Interviewer: An arginine on a helix stands out at this site on the VapC family toxin of Tsukamurella soli. The target sequence is: MLIVDTGVLVAATDRSDPHHTSCARLLEAETEQLVTTAMVIAESAYLIDRELGPQAEATLYQSITDGQLRIDALTTQDWQRVHDLVIDYANLRLGGTDASLIALAERHRTQRIATLNLRHFAVVRPSHIDAFTLLPSAHS

The starting minibinder, our first parent sequence, is: DENIDRLLAELDLDDDEDFSEPEIHEIEPGVVAAILREKNGWGLLVTFRKEGDEWKIIHKAGAPPDQEKALKIARDFVAEQ

Predicted structure:
Amino acid sequence: MLIVDTGVLVAATDRSDPHHTSCARLLEAETEQLVTTAMVIAESAYLIDRELGPQAEATLYQSITDGQLRIDALTTQDWQRVHDLVIDYANLRLGGTDASLIALAERHRTQRIATLNLRHFAVVRPSHIDAFTLLPSAHS
Amino acid sequence: DENIDRLLAELDLDDDEDFSEPEIHEIEPGVVAAILREKNGWGLLVTFRKEGDEWKIIHKAGAPPDQEKALKIARDFVAEQ
């Protein structure tokens, strides 16, 4: 699976974003399931509507309806992990949305995160692996 | 190297007080890894391959504090290519 953060979803939708090409190509080429959380969808929807309007926002929901992007529900244990991460990384201001993706990655024991927020996902220590792999890896 | 420096600057790492200056490590001929660290010892690992006269980013990952473990992440990625 590939876990997907807000910045990648927004950049893939917005052709004027300097990261558009790399993020859109990443999501189009991925052969494994794209997975995210409802928190990421809420944040992405807000930003896409604000910058591009409701028709662009609707394409995000269409990708969920078509099964291209799966929302994985957080368990009670995931919410406990989110709480602990936010406290442990308060100085980083990690935030609950990024913490939800880390909790998801830990439960699924997966390594790859699609994100433009390199600092948060490089510096936070995952419990299951030595380090996350951060995508897109290539291209200006 | 100016090409590597330019590529690192294009990453959204504008909080210069949070990351160290990049340390460059040769992985093999034509492949280098840059490691940038925060105060807690964790950091960002960026692996480059030379293609023609230019370096290209081929991998990004977290860098654990143990230097050998961090470099092994880059070496393992290259070996899997």
């Amino acid at each position: 699976m590939l876990i997907v953060d807000t910045g990648v979803l927004v950049a893939a939708t917005d052709r004027s974003d300097p990261h558009h090409t790399s993020c859109a190509r990443l999501l189009e080429a991925e052969t494994e399931q794209l997975v995210t959380t409802a928190m990421v969808i809420a944040e992405s929807a807000y930003l896409i509507d604000r910058e591009l309007g409701p028709q662009a926002e609707a394409t995000l929901y269409q990708s969920i309806t078509d099964g291209q992007l799966r929302i994985d529900a957080l368990t009670t244990q995931d919410w406990q992990r989110v709480h602990d991460l936010v406290i442990d990384y308060a100085n980083l201001r990690l935030g609950g949305t990024d913490a939800s993706l880390i909790a998801l990655a830990e439960r699924h024991r997966t390594q790859r995160i699609a994100t433009l927020n390199l600092r948060h996902f490089a510096v936070v220590r995952p419990s299951h692996i030595d380090a996350f792999t951060l995508l897109p890896s290539a291209h200006s | 190297d100016e090409n590597i420096d330019r590529l690192l600057a294009e990453l959204d790492l504008d909080d210069d007080e949070d990351f160290s200056e990049p340390e460059i490590h040769e992985i093999e001929p034509g492949v280098v890894a840059a490691i940038l660290r925060e105060k807690n010892g964790w950091g960002l690992l960026v692996t480059f391959r030379k293609e023609g006269d230019e370096w290209k980013i081929i991998h990004k990952a977290g860098a654990p504090p143990d230097q050998e473990k961090a470099l092994k992440i880059a070496r393992d990625f290259v070996a899997e290519q």

How do they meet?

Designer: Every structure and outcome here is a prediction, and none is a measurement. That arginine, the target's Arg119, forms salt bridges with binder Asp18 and Glu38. Binder leucines cover the target's Leu118, and Trp42 lies against its Val123 and Arg125. Lys60 and Gly62, on the binder's fourth strand, make backbone hydrogen bonds with target Leu134 and Phe132.

Interviewer: What happens when the binder takes Phe19 to Gln, Leu44 to Trp and Ile57 to His?

Designer: Computed binding goes down sharply, and no reliable complex emerges. Phe19 normally rests on target Arg119 and Val123, and Leu44 on Leu118 and Ala122. Tryptophan may be too bulky there, but the substitutions can't be separated.

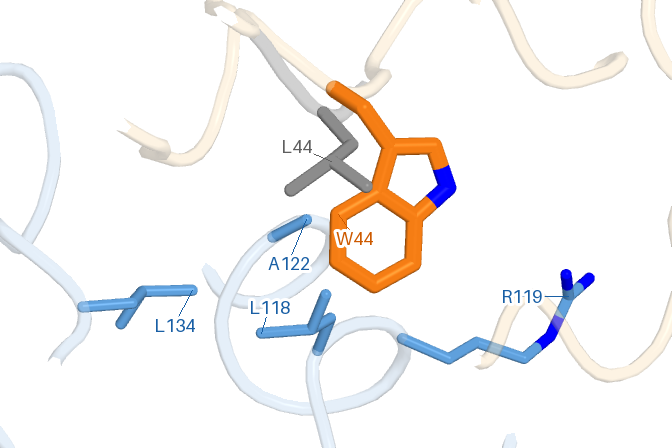
Leu44 to Trp near target Leu118 and Ala122, with the old side chain gray, the new one orange and target residues blue. Only one of the repeated predictions is pictured each time, with dashes for its possible hydrogen bonds; some don't hold up in repeat predictions, and the text doesn't count them.

Interviewer: And Phe19 to Leu alone?

Designer: Predicted binding holds steady, so the parent sequence stays. Leucine in this loop keeps the contact with target Arg119 but lets go of Val123, suggesting the ring is dispensable.

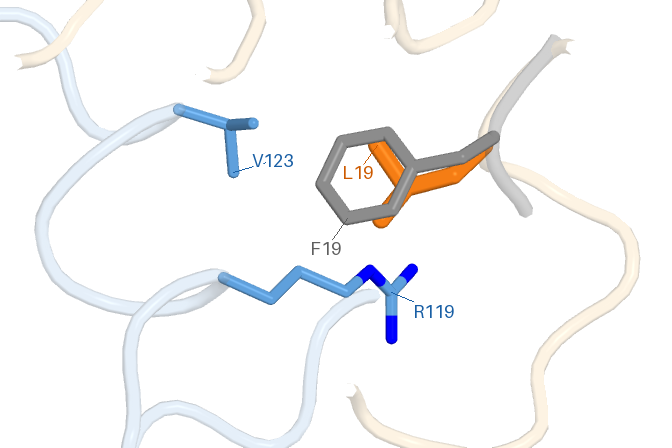
Phe19 to Leu beside target Arg119 and Val123.

Interviewer: Glu38 to Tyr, on the second strand?

Designer: This candidate is predicted to bind better and becomes the parent sequence. The salt bridge to target Arg119 goes, while tyrosine keeps the Val123 contact and reaches Leu92. Covering those nonpolar side chains probably outweighs an exposed charge pair.

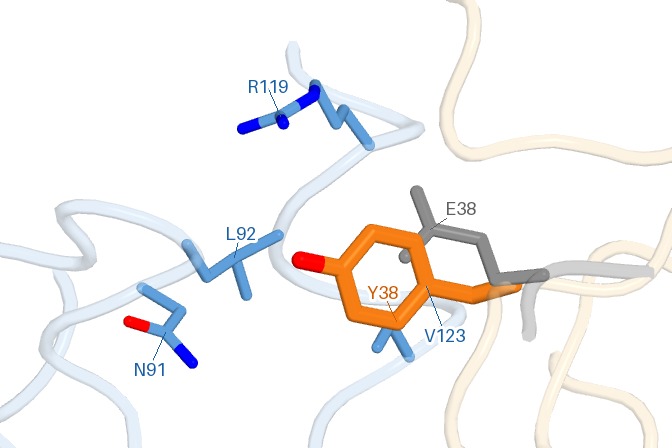
Glu38 to Tyr among target Leu92, Arg119 and Val123.

Interviewer: Asp16 to Trp, Trp42 to Ala and Leu44 to Phe?

Designer: Computed binding goes down a long way. Position 16 loses its salt bridge to target Arg119, as does Asp18. Ala42 keeps the target's Val123 but not Arg125 or Pro126. Phe44 adds a contact with target Leu134, which apparently can't compensate.

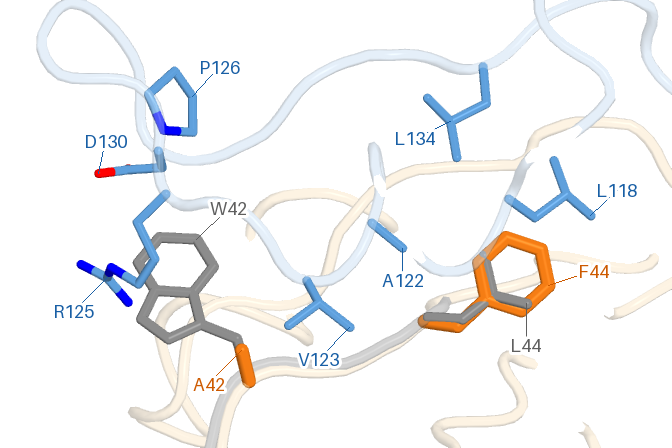
Trp42 to Ala and Leu44 to Phe near target Val123, Arg125 and Leu134.

Interviewer: What about Trp42 to Ser, Leu44 to Trp and Ile58 to Tyr?

Designer: It is predicted to bind far worse, with no trustworthy placement. In the parent sequence, Ile58 hydrogen-bonds through its backbone to target Ser137. Large rings at 44 keep accompanying losses, which hints at crowding, though never in isolation.

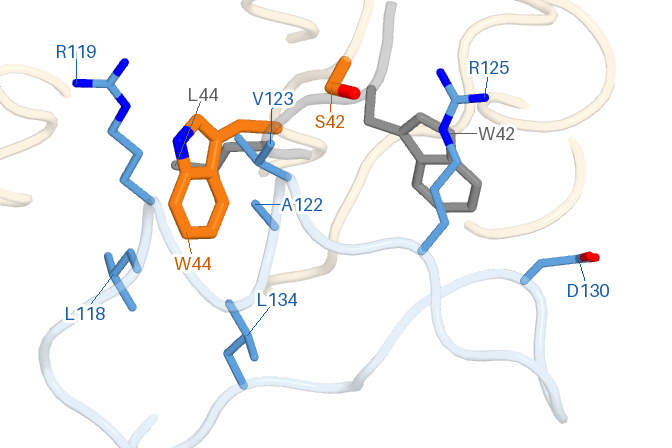
Trp42 to Ser and Leu44 to Trp near target Leu118, Ala122 and Val123.

Interviewer: Asp1 to Ser, Trp42 to Asn and Lys60 to Leu?

Designer: Computed binding goes up, and all three carry forward. Asn42 still touches target Val123 and Arg125, giving up Pro126 but hydrogen-bonding to the Val123 backbone. Leu60 loses lysine's hydrogen bond to target Pro136, keeps the strand pairing, and settles against Leu134 as well as Leu118 and Ser137. Both plausibly suit their surroundings, and Ser1 makes no lasting contact, but the credit can't be divided.

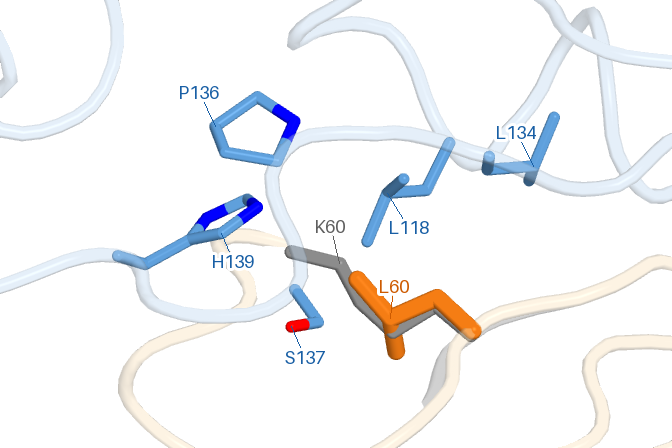
Lys60 to Leu among target Leu118, Leu134 and Ser137.

Interviewer: Asp14 to Ala, His59 to Met and Lys72 to Arg?

Designer: The prediction hardly moves, and none is kept. Positions 14 and 72 don't engage the target, and either residue at 59 only grazes its Thr133 and Ser137.

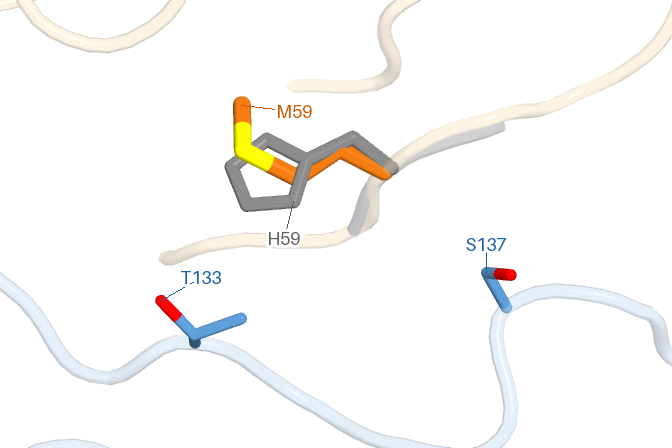
His59 to Met near target Thr133 and Ser137.

Interviewer: Asn42 to Lys, Ala63 to Val and Lys69 to Tyr?

Designer: Computed binding goes down steeply, leaving no dependable complex. These remove the amide that bonds to target Val123 and the charge that pairs with Asp130. Valine also adds bulk where Ala63 skims the target's Ala122 and Ala131. Any could be responsible.

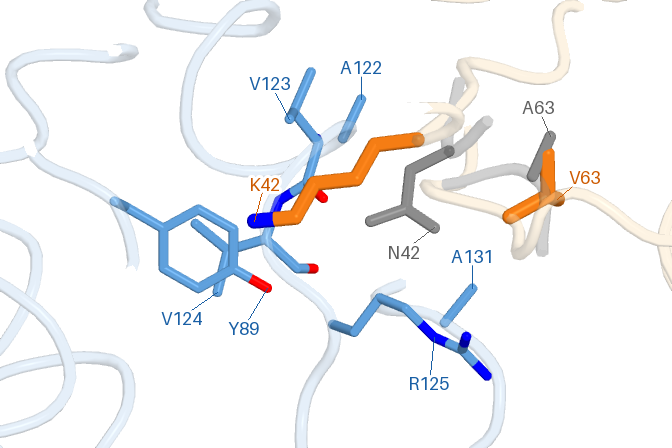
Asn42 to Lys and Ala63 to Val, laid onto the parent's pose near target Ala122, Val123 and Ala131.

Interviewer: Asp16 to Gln, Tyr38 to Thr and Asn42 to Leu?

Designer: This one is predicted to bind much worse. Gln16 has no salt bridge to target Arg119, and the shorter Thr38 leaves Leu92 and Val123. Leu42 touches the target's Val123, but its side chain can't hydrogen-bond. Binder Glu17 takes over pairing with Arg119, seemingly too little to make up the losses.

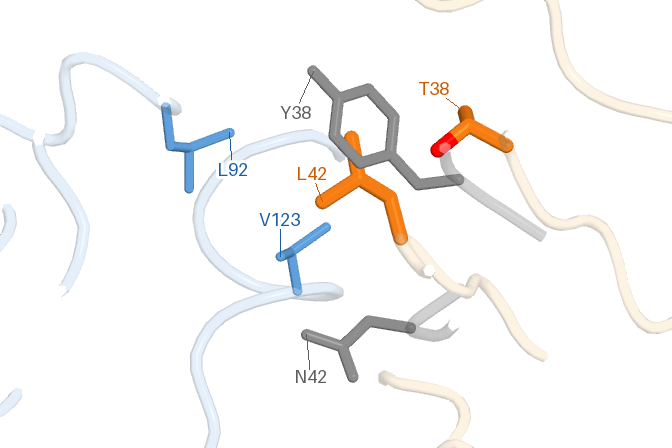
Asn42 to Leu and Tyr38 to Thr near target Leu92 and Val123, with the old binder laid onto the new pose.

Interviewer: Ala61 to Tyr by itself?

Designer: There is a large fall in computed binding. Alanine only brushes the target, whereas tyrosine presses on its Ala131, Phe132 and Thr133 and hydrogen-bonds to the Ala131 backbone. Those added contacts don't explain the fall. Perhaps the ring strains the strand pairing on either side.

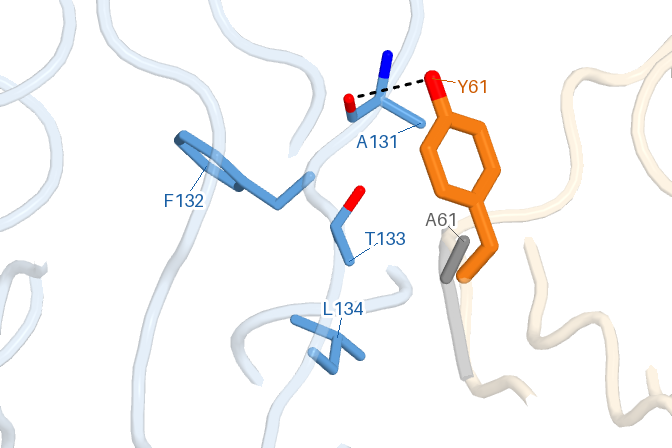
Ala61 to Tyr against target Ala131, Phe132 and Thr133.

Interviewer: Glu2 to Ala, Leu13 to Val and Phe48 to Leu?

Designer: Predicted binding is about level, so the parent sequence stands. Valine touches target Arg119 as leucine does, and the other positions stay off the interface.

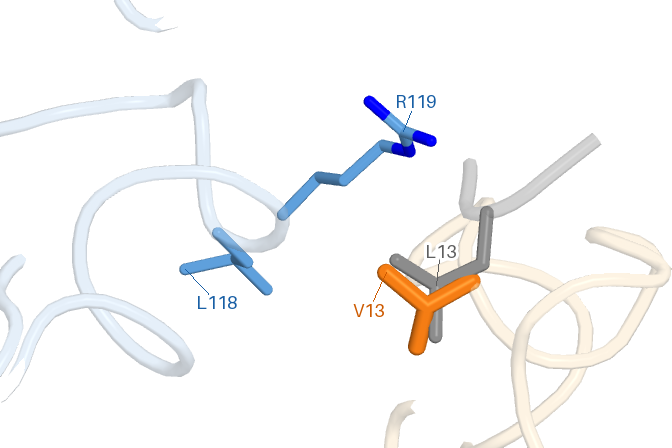
Leu13 to Val beside target Leu118 and Arg119.

Interviewer: Asn42 to Val, Pro65 to Gln and Lys69 to Asn?

Designer: Computed binding goes down heavily, and the binder finds no convincing position. The side chains that bond to target Val123, lean on Arg125 and pair with Asp130 all change together, so the cause is unresolved.

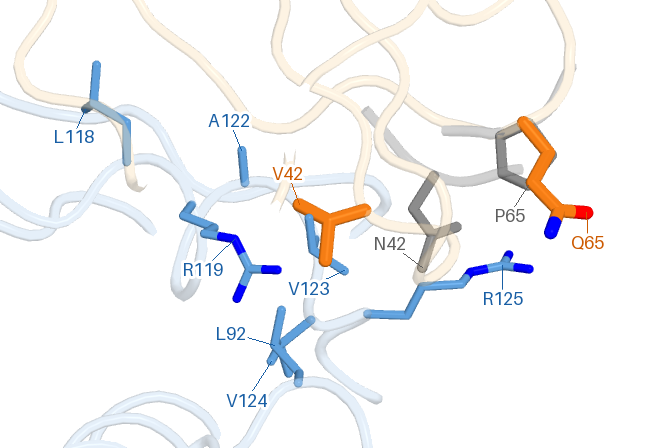
Asn42 to Val and Pro65 to Gln, laid onto the parent's pose near target Val123 and Arg125.

Interviewer: His59 to Met alone?

Designer: It is predicted to bind about the same and isn't kept. Methionine, like histidine, scarcely reaches target Thr133 and Ser137, so this side chain probably contributes little.

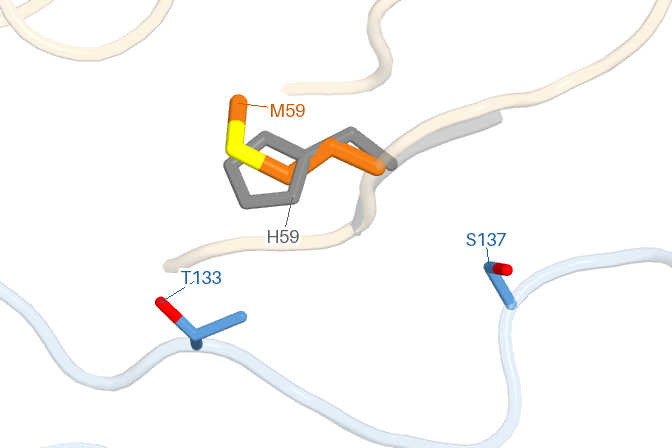
His59 to Met alongside target Thr133 and Ser137.

Interviewer: Leu11 to Ile, Asp18 to Glu and Gly62 to Phe?

Designer: The candidate is predicted to bind far worse, without a credible complex. The first two are conservative, though those positions contact target Leu118 and Arg119. A ring at 62, where the backbone pairs with target Phe132, is the likeliest obstacle, but that is an inference.

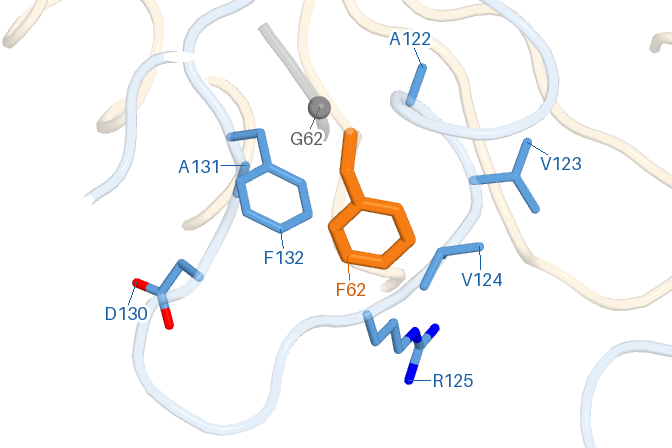
Gly62 to Phe near target Ala122, Ala131 and Phe132.

Interviewer: Asn42 to Asp, Gly43 to Tyr and His59 to Asn?

Designer: Computed binding goes down markedly, again with no reliable placement. Aspartate can't donate a side-chain hydrogen bond to the backbone carbonyl of target Val123, and tyrosine may not fit where Gly43 grazes Ala122. Neither is tested alone.

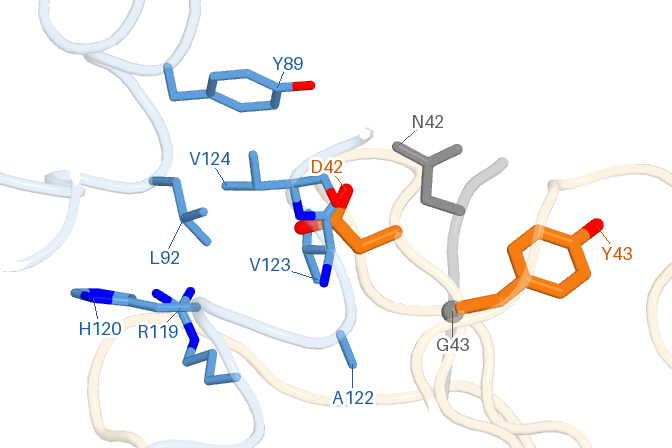
Asn42 to Asp and Gly43 to Tyr, laid onto the parent's pose near target Ala122 and Val123.

Interviewer: Gln67 to Asp, in the second helix?

Designer: Computed binding is essentially unchanged, and glutamine stays. Neither side chain holds any contact with the target.

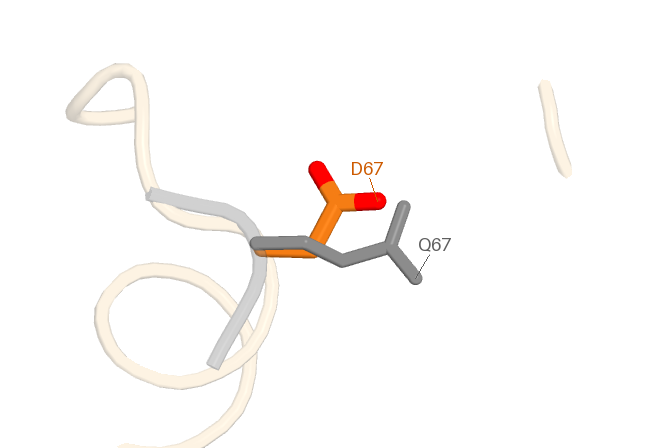
Gln67 to Asp, with no target residue close enough to draw.

Interviewer: Leu13 to Val, Asp14 to Ala and Lys56 to Glu?

Designer: This candidate is predicted to bind better and becomes the parent sequence. Val13 touches target Leu118 as well as Arg119, and binder Asp12 now hydrogen-bonds to the backbone of both. Ala14 and Glu56 make no lasting contact. The loop may sit more snugly, but Val13 and Ala14 each appear in earlier neutral candidates, so no single substitution earns the credit.

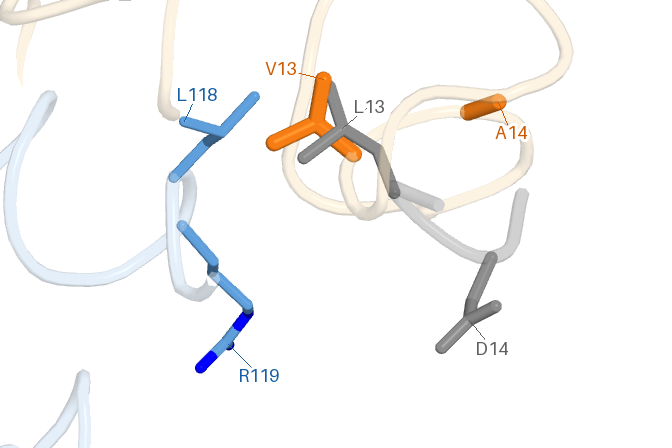
Leu13 to Val and Asp14 to Ala beside target Leu118 and Arg119.

Interviewer: Leu11 to Phe, Gly43 to Leu and Ala63 to Phe?

Designer: Computed binding goes down sharply, and no dependable complex forms. Leu11 rests on target Leu118, while Gly43 and Ala63 skim Ala122. Enlarging them together probably holds the surfaces apart.

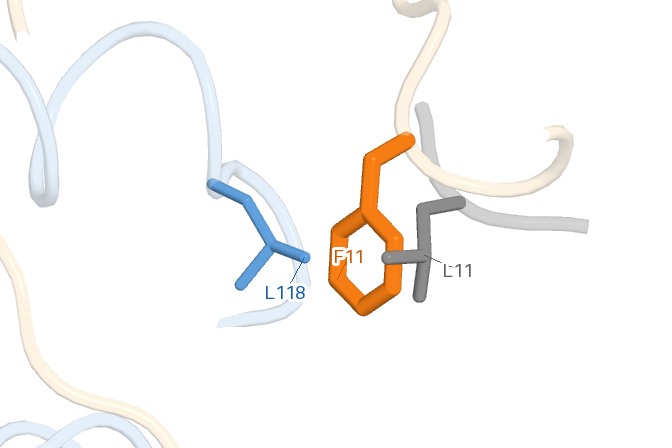
Leu11 to Phe, laid onto the parent's pose beside target Leu118.

Interviewer: Which design comes out best?

Designer: The one carrying Ser1, Val13, Ala14, Tyr38, Asn42, Glu56 and Leu60. It is predicted to bind far better than the start, with a confidently modelled interface. Its sequence is: SENIDRLLAELDVADDEDFSEPEIHEIEPGVVAAILRYKNGNGLLVTFRKEGDEWEIIHLAGAPPDQEKALKIARDFVAEQ

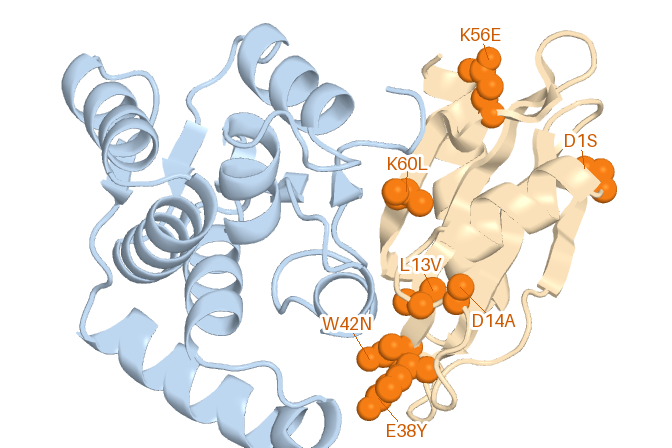
The whole final complex, target pale blue and binder pale orange, with side chains that differ from the start as orange spheres.

Interviewer: What does this target want from a binder?

Designer: The predictions favor aliphatic side chains at binder positions 11, 13, 44 and 60 around target Leu118, and tyrosine at 38 over Leu92 and Val123. Tyr38 is the only gain traced to a single substitution. Binder Asn42 and Asp12 supply hydrogen bonds to the target's backbone, while Leu60 and Gly62 pair with Leu134 and Phe132. The best design also sets Asp16 and Asp18 against target Arg119, Pro65 against Arg125 and Lys69 against Asp130. Position 19 accepts phenylalanine or leucine.

The predictions disfavor tyrosine at 61 and, on evidence from combined substitutions only, large rings at 44 or added bulk at 43, 62 and 63. Where the binder's strands run close to the target, they favor keeping those glycines and alanines small.